Biochemist: The target is sporulation protein Cse60 from Paenibacillus, or possibly one domain of it: MEVSRLKTKVRLLAHYQEGLLENEINEFLGGLELNGGEIIDIKYSSAVCLDKNSKSNDGTLELYSALVIYQIQKK

The starting design is a 76-residue minibinder: MSVDEDIIELIEKILTASKKESEELVAEFIEKYKDNSEAQSKAHVALVHALFKNKEKFRGSSDPGSIDRRFEFLEQ

Predicted starting complex, target first:
Amino acid sequence: MEVSRLKTKVRLLAHYQEGLLENEINEFLGGLELNGGEIIDIKYSSAVCLDKNSKSNDGTLELYSALVIYQIQKK
Amino acid sequence: MSVDEDIIELIEKILTASKKESEELVAEFIEKYKDNSEAQSKAHVALVHALFKNKEKFRGSSDPGSIDRRFEFLEQ
Repeated sequence: MEVSRLKTKVRLLAHYQEGLLENEINEFLGGLELNGGEIIDIKYSSAVCLDKNSKSNDGTLELYSALVIYQIQKK
Repeated sequence: MSVDEDIIELIEKILTASKKESEELVAEFIEKYKDNSEAQSKAHVALVHALFKNKEKFRGSSDPGSIDRRFEFLEQ
């Protein structure tokens, strides 16, 4: 029972475009696999905020976010 | 403490923590509630709203275009 314990870690990703978020998720997962990490879960959420620089006429912007929960071996 | 109280405390700590400390605080919350997906999702929503508040707080810099780079920095 003295095996090295896995350490839970998180990474929060966010983008204003859903496709960019998907690309970042895939890039993170690829890097994690190369470093021997294991994905536990990925949470998705979005939020709307007021931003005068937004493309919409109502001055809103939607932020897309993923919370990646993963484990790596750590002492 | 209840889930809601733990989430409030998490957000308050993150607002004054370094990036590295924030990741550790979130990971501790997730581990505490590993069997409670609803609590995890609730915390995620709260984190997203806190990012928007930090975005406006850090807009006090002279470069309003730097906000997008802060989200990219979370990947490192």

Where do they meet?

Structural biologist: The structures and outcomes here are a model's predictions, plausible but untested by experiment. The binder's second and third helices lie across the target's strands. Binder H44 sits against target K43 to S45 and S65 to L67, while binder V26, I30, L51 and F52 supply hydrophobic contacts. Binder E23 and K55 form salt bridges with target R11 and D51, respectively.

Biochemist: The first candidate is F73S, at a binder loop position with no stable target contact. Any binding benefit over the incumbent, our best design so far?

Structural biologist: No predicted benefit, and no harm. Serine finds no lasting partner either, and small contact gains elsewhere make little difference.

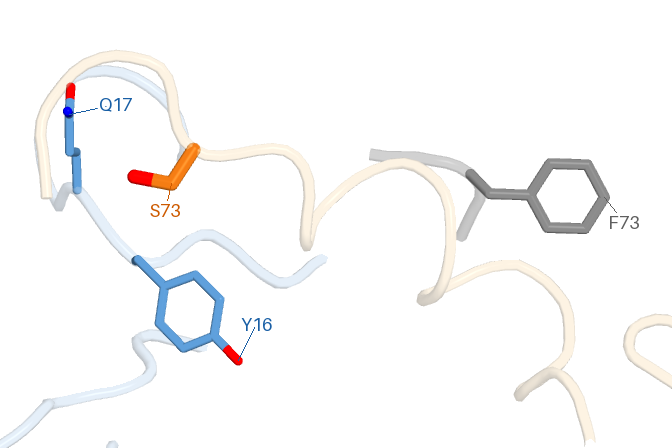
F73S near target Y16 and Q17, with the old side chain gray, the new one orange and target residues blue. The close-ups each come from a single predicted structure, whose polar contacts are dashed; the text goes by what most predictions agree on, which may be fewer bonds.

Biochemist: Binder E31, in helix 2, hydrogen-bonds to target T8. Would E31Q strengthen the grip?

Structural biologist: No, predicted binding stays roughly where it was. The pose shifts, but glutamine keeps the bond, suggesting that it needs no negative charge.

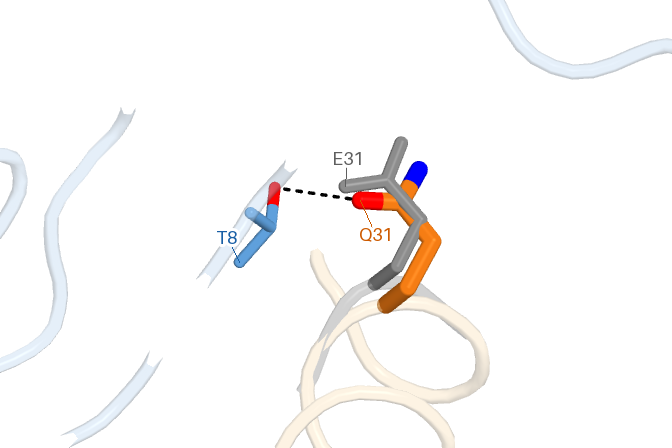
E31Q beside target T8.

Biochemist: Binder V48, in helix 3, grazes target A47, L63 and S65. How does V48P compare with the incumbent?

Structural biologist: Its predicted affinity falls short. Proline rests against target A47, but binder Q40 loses its hydrogen bond to target K43. Lacking a backbone amide hydrogen, proline probably disturbs this central helix.

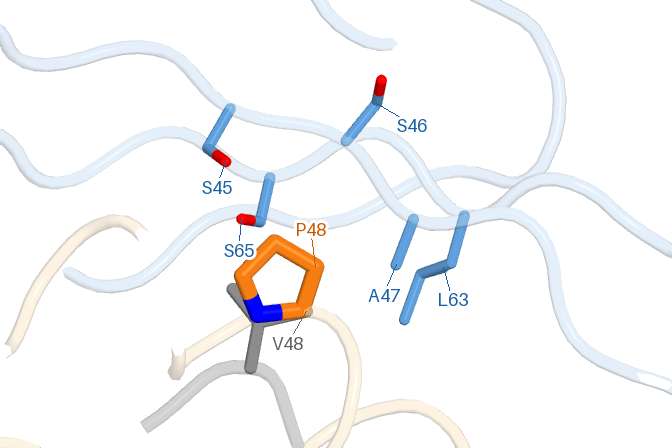
V48P with target S45, S46, A47, L63 and S65.

Biochemist: Binder A27, in helix 2, lightly brushes target T8, K9 and V10. Any benefit from A27Y?

Structural biologist: None. It's predicted to be a severe liability. The binder can no longer be placed reliably, so the new contacts are unknown. The ring is probably too bulky for the gap between helix and strand.

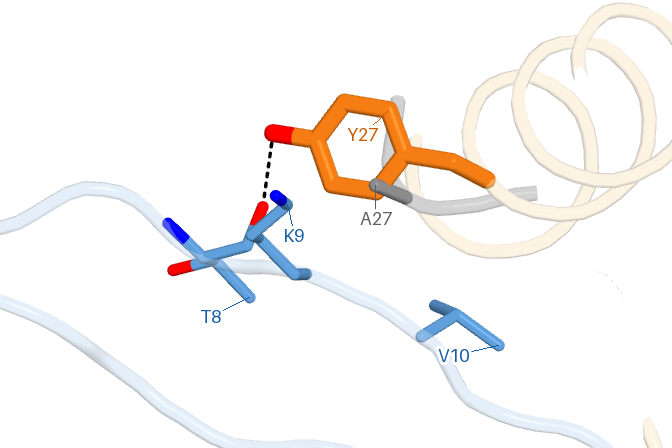
A27Y with target T8, K9 and V10.

Biochemist: The binder's terminal Q76 has no regular target partner. Would Q76N tighten binding?

Structural biologist: No, the modelled grip is about the same. Asparagine also stays free. The salt bridges to target R11 and D51 drop out, with no evident cost or local explanation.

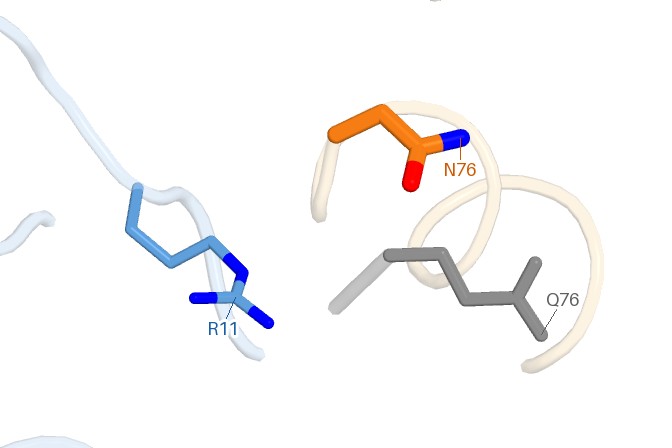
Q76N near target R11.

Biochemist: Next door in the binder's tail, E75 also lacks a stable contact. How does E75V compare?

Structural biologist: It closely matches the incumbent's predicted affinity. Valine settles on no target surface, so its hydrophobicity seems to go unused.

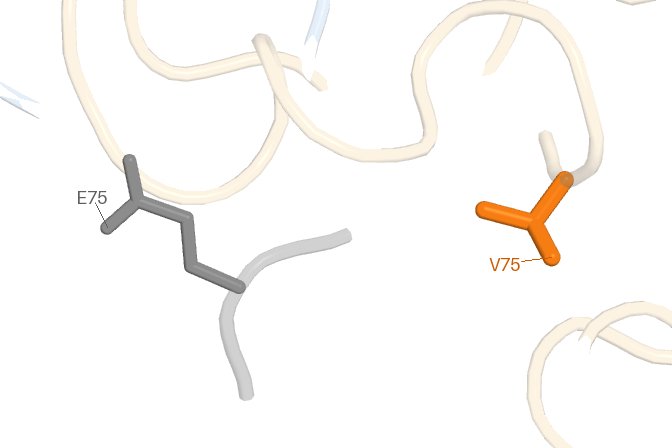
E75V, with no target residue close enough to draw.

Biochemist: Any benefit from E75D, which shortens that unengaged side chain but keeps its charge?

Structural biologist: Neither benefit nor harm is predicted. Aspartate stays unpaired too. As with valine, binder F71 leaves target L63, which suggests that contact is dispensable.

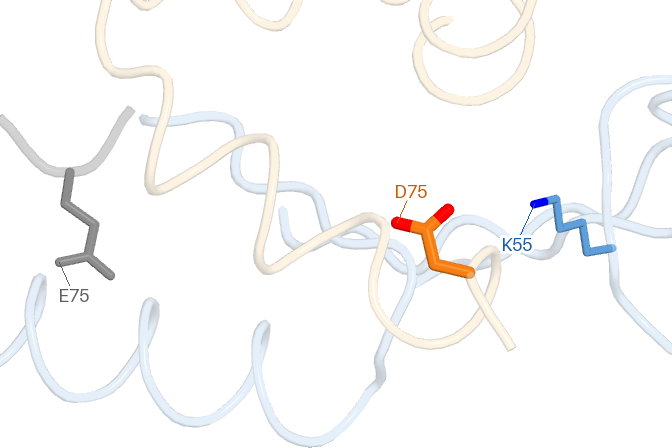
E75D near the target's K55.

Biochemist: Binder F52, in helix 3, lies against target A47, C49 and L63. Would F52L strengthen the grip?

Structural biologist: Yes, it strengthens predicted binding, and this candidate becomes the incumbent. Leucine keeps those partners and adds target V48 and L61. A smaller, branched side chain may fit this patch better than a flat ring. Elsewhere, binder E23 gains a hydrogen bond to the backbone of target L12, and binder S41 gains one to target K43, while binder K55 loses its salt bridge.

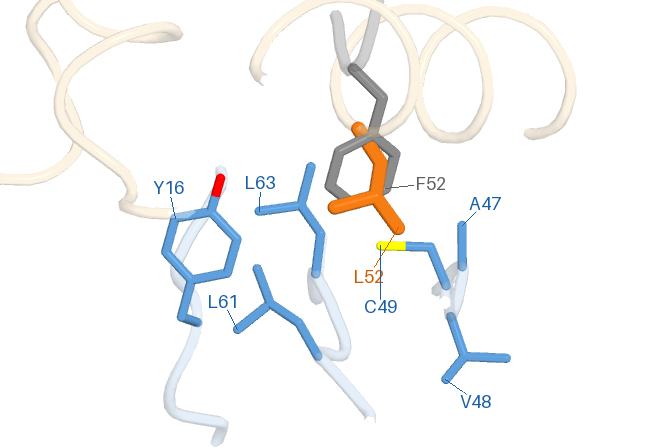
F52L among target A47, V48, C49, L61 and L63.

Biochemist: With F52L carried forward, binder E75 still holds nothing on the target. How does E75A compare?

Structural biologist: Its computed affinity is about level with the incumbent's. Alanine only skims target Y16, probably burying too little surface to matter.

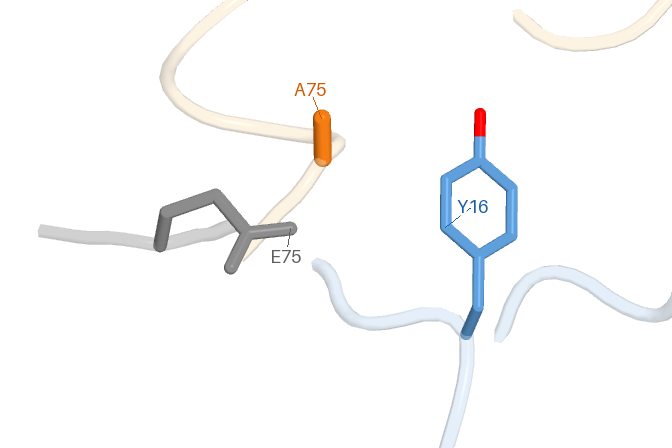
E75A near target Y16.

Biochemist: Binder K55, in helix 3, now leans on target L61. Any benefit from K55R?

Structural biologist: Yes, a predicted benefit, so this swap joins F52L in the incumbent. The pose shifts, and arginine restores the salt bridge to target D51 while still lying against L61. Its longer reach and broad charged group probably let it serve both partners at once.

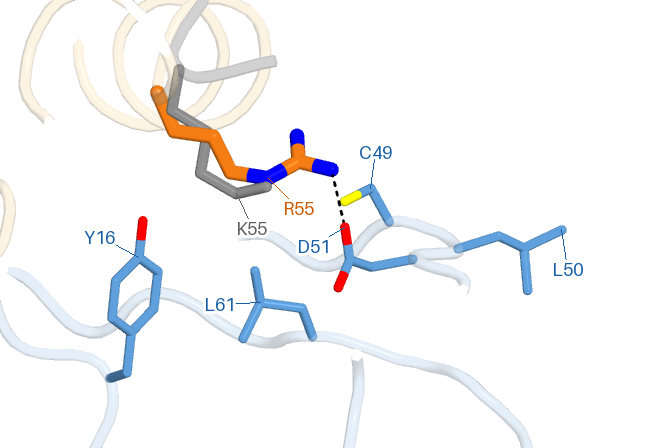
K55R with target C49, L50, D51 and L61.

Biochemist: Binder E23, in helix 2, contacts target V10, pairs with R11 and hydrogen-bonds to the L12 backbone. Would E23Q improve the hold?

Structural biologist: No, predicted binding hardly moves. Glutamine loses both polar links and merely brushes target V10 and R11. Those links may be worth little in competition with water, or a new contact between binder I30 and target V10 may compensate.

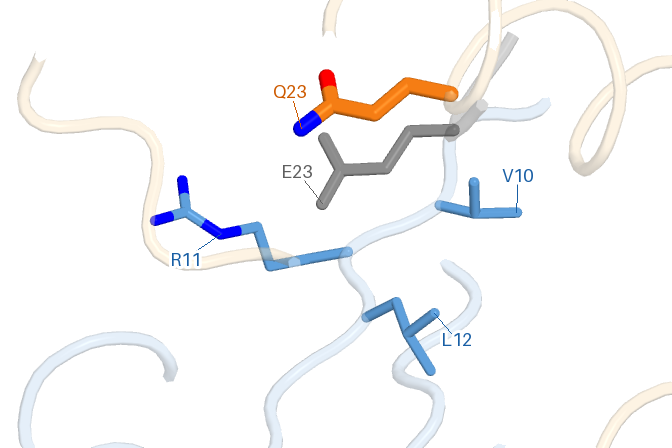
E23Q beside target V10, R11 and L12.

Biochemist: Binder E75 remains unengaged in this incumbent. How does E75A compare now that R55 is present?

Structural biologist: Again, predicted affinity is a close match. Alanine grazes target R11 in a shifted pose. Binder I67 meets target Y16 and binder L74 meets target L12, but these additions apparently bring no net gain.

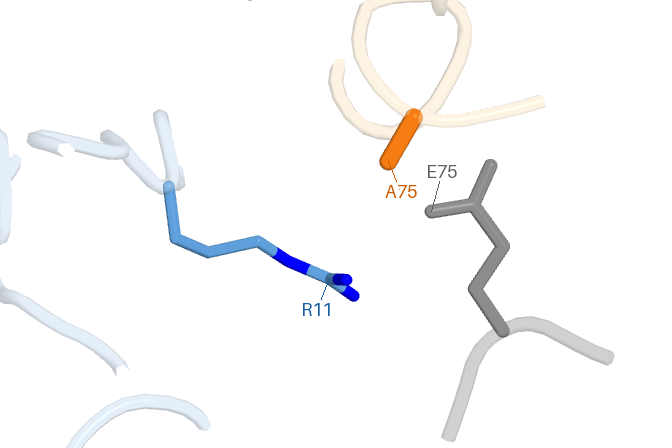
E75A near target R11.

Biochemist: Any benefit from Q76N on this background, where the binder's last residue still has no settled partner?

Structural biologist: No gain or loss is expected. Asparagine just reaches target Q17, probably too lightly to anchor a chain end.

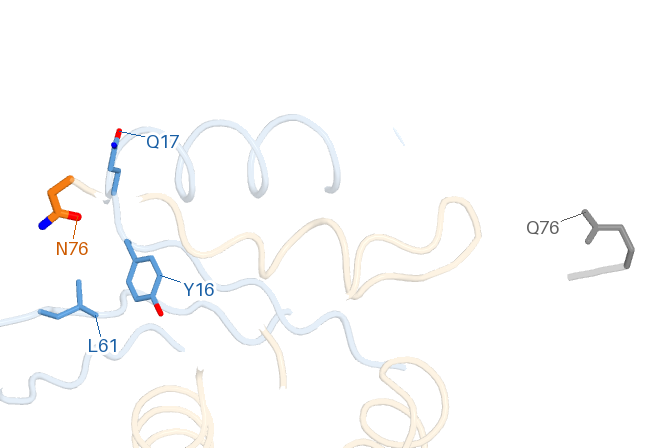
Q76N with target Y16, Q17 and L61.

Biochemist: Binder E72, in the same tail, makes no persistent contact. Would E72I strengthen the grip?

Structural biologist: No, modelled binding stays about level. Isoleucine only skims target A14 and H15. Binder F71 gains contact with target L12 as binder L47 loses it, perhaps an even trade.

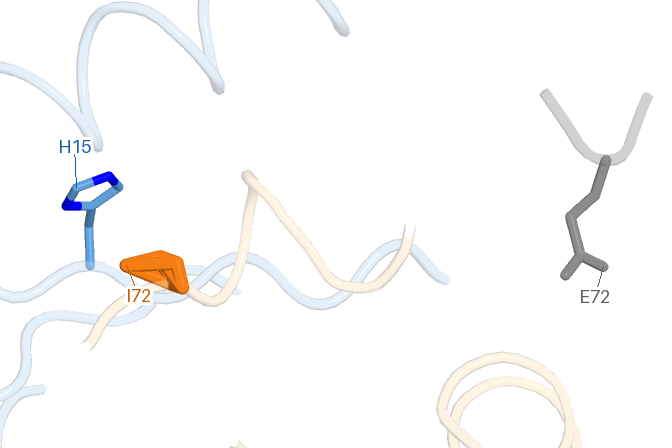
E72I near target H15.

Biochemist: Binder P64 is a loop residue with no stable hold on the target. How does P64L compare?

Structural biologist: It roughly equals the incumbent in predicted affinity. Leucine doesn't engage either, and proline's rigidity seems unnecessary here.

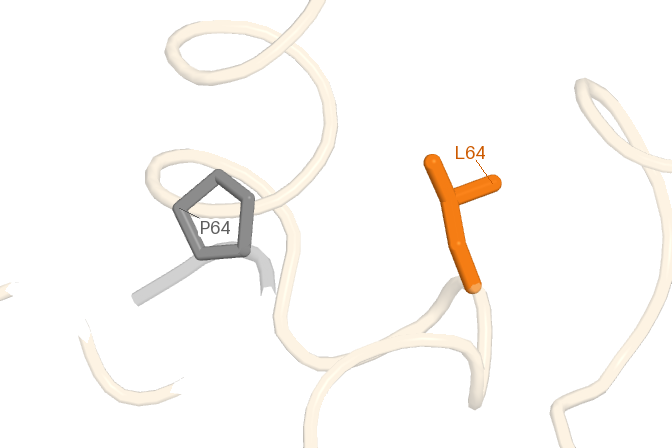
P64L, with no target residue near enough to show.

Biochemist: Binder H44, in helix 3, touches target K43, Y44, S45, S65, A66 and L67, with a hydrogen bond to S65. Any benefit from H44V?

Structural biologist: None. It's a predicted liability. Valine retains only target K43 and L67, and the hydrogen bond is gone. Histidine probably suits this spot because its ring spans neighboring strands while offering serine a polar partner. This swap doesn't separate those roles.

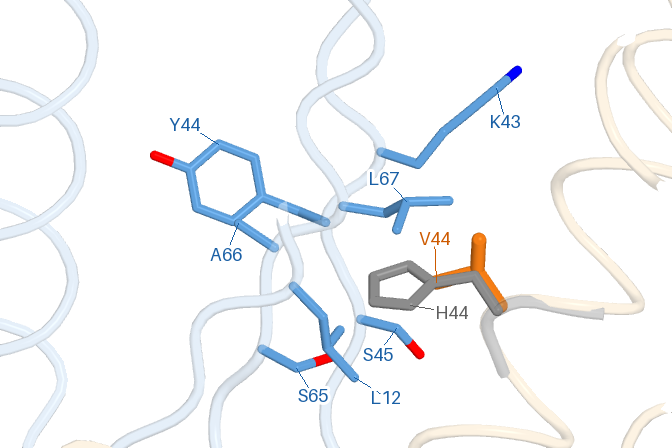
H44V with target K43, Y44, S45, S65, A66 and L67.

Biochemist: Binder K19, in helix 2, just brushes target L12. Would K19L tighten the grip?

Structural biologist: No, computed binding is much the same. Leucine does settle against target L12, but binder A27 loses contact with target K9, so the effects may cancel.

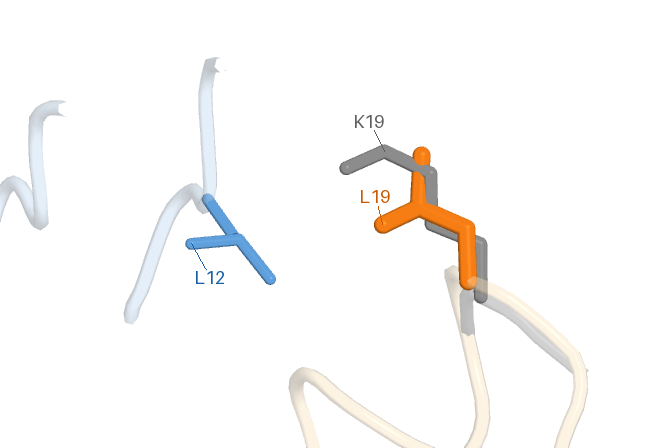
K19L beside target L12.

Biochemist: Binder F73 still lacks a consistent target partner. How does F73S compare with the present incumbent?

Structural biologist: The two are close in predicted affinity. Serine makes only glancing contact with target H15 and L20, so neither side chain seems to contribute much.

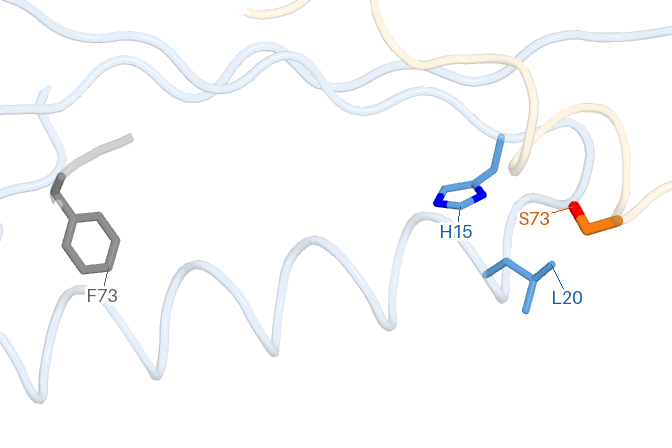
F73S near target H15 and L20.

Biochemist: Which design comes out best overall?

Structural biologist: The one carrying F52L and K55R, which has a confidently modelled interface and is predicted to bind far better than the start: MSVDEDIIELIEKILTASKKESEELVAEFIEKYKDNSEAQSKAHVALVHALLKNREKFRGSSDPGSIDRRFEFLEQ

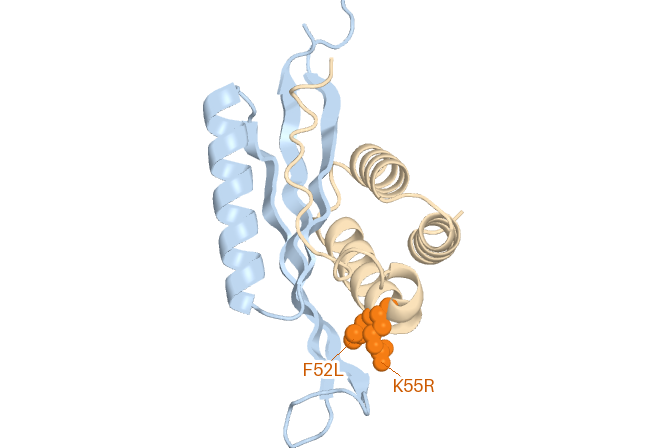
The final complex, with the target pale blue, the binder pale orange and the swapped side chains L52 and R55 as orange spheres.

Biochemist: So what does this target want from a binder?

Structural biologist: The predictions favor an intact helix 3 fitted closely to the target's strands. On the binder, they prefer histidine to valine at 44, where it spans strands and bonds to target S65. They prefer leucine to phenylalanine at 52, against the hydrophobic patch around target C49, L61 and L63. At 55 they prefer arginine to lysine, reaching both target D51 and L61.

Helix 2 adds nonpolar contacts through binder V26, A27 and I30, while glutamine can replace glutamate at either 23 or 31. The swaps at binder 19, at 64 and in the tail make little predicted difference. What to avoid is a bulky ring at 27, a proline within the helix at 48, and a short nonpolar side chain at 44.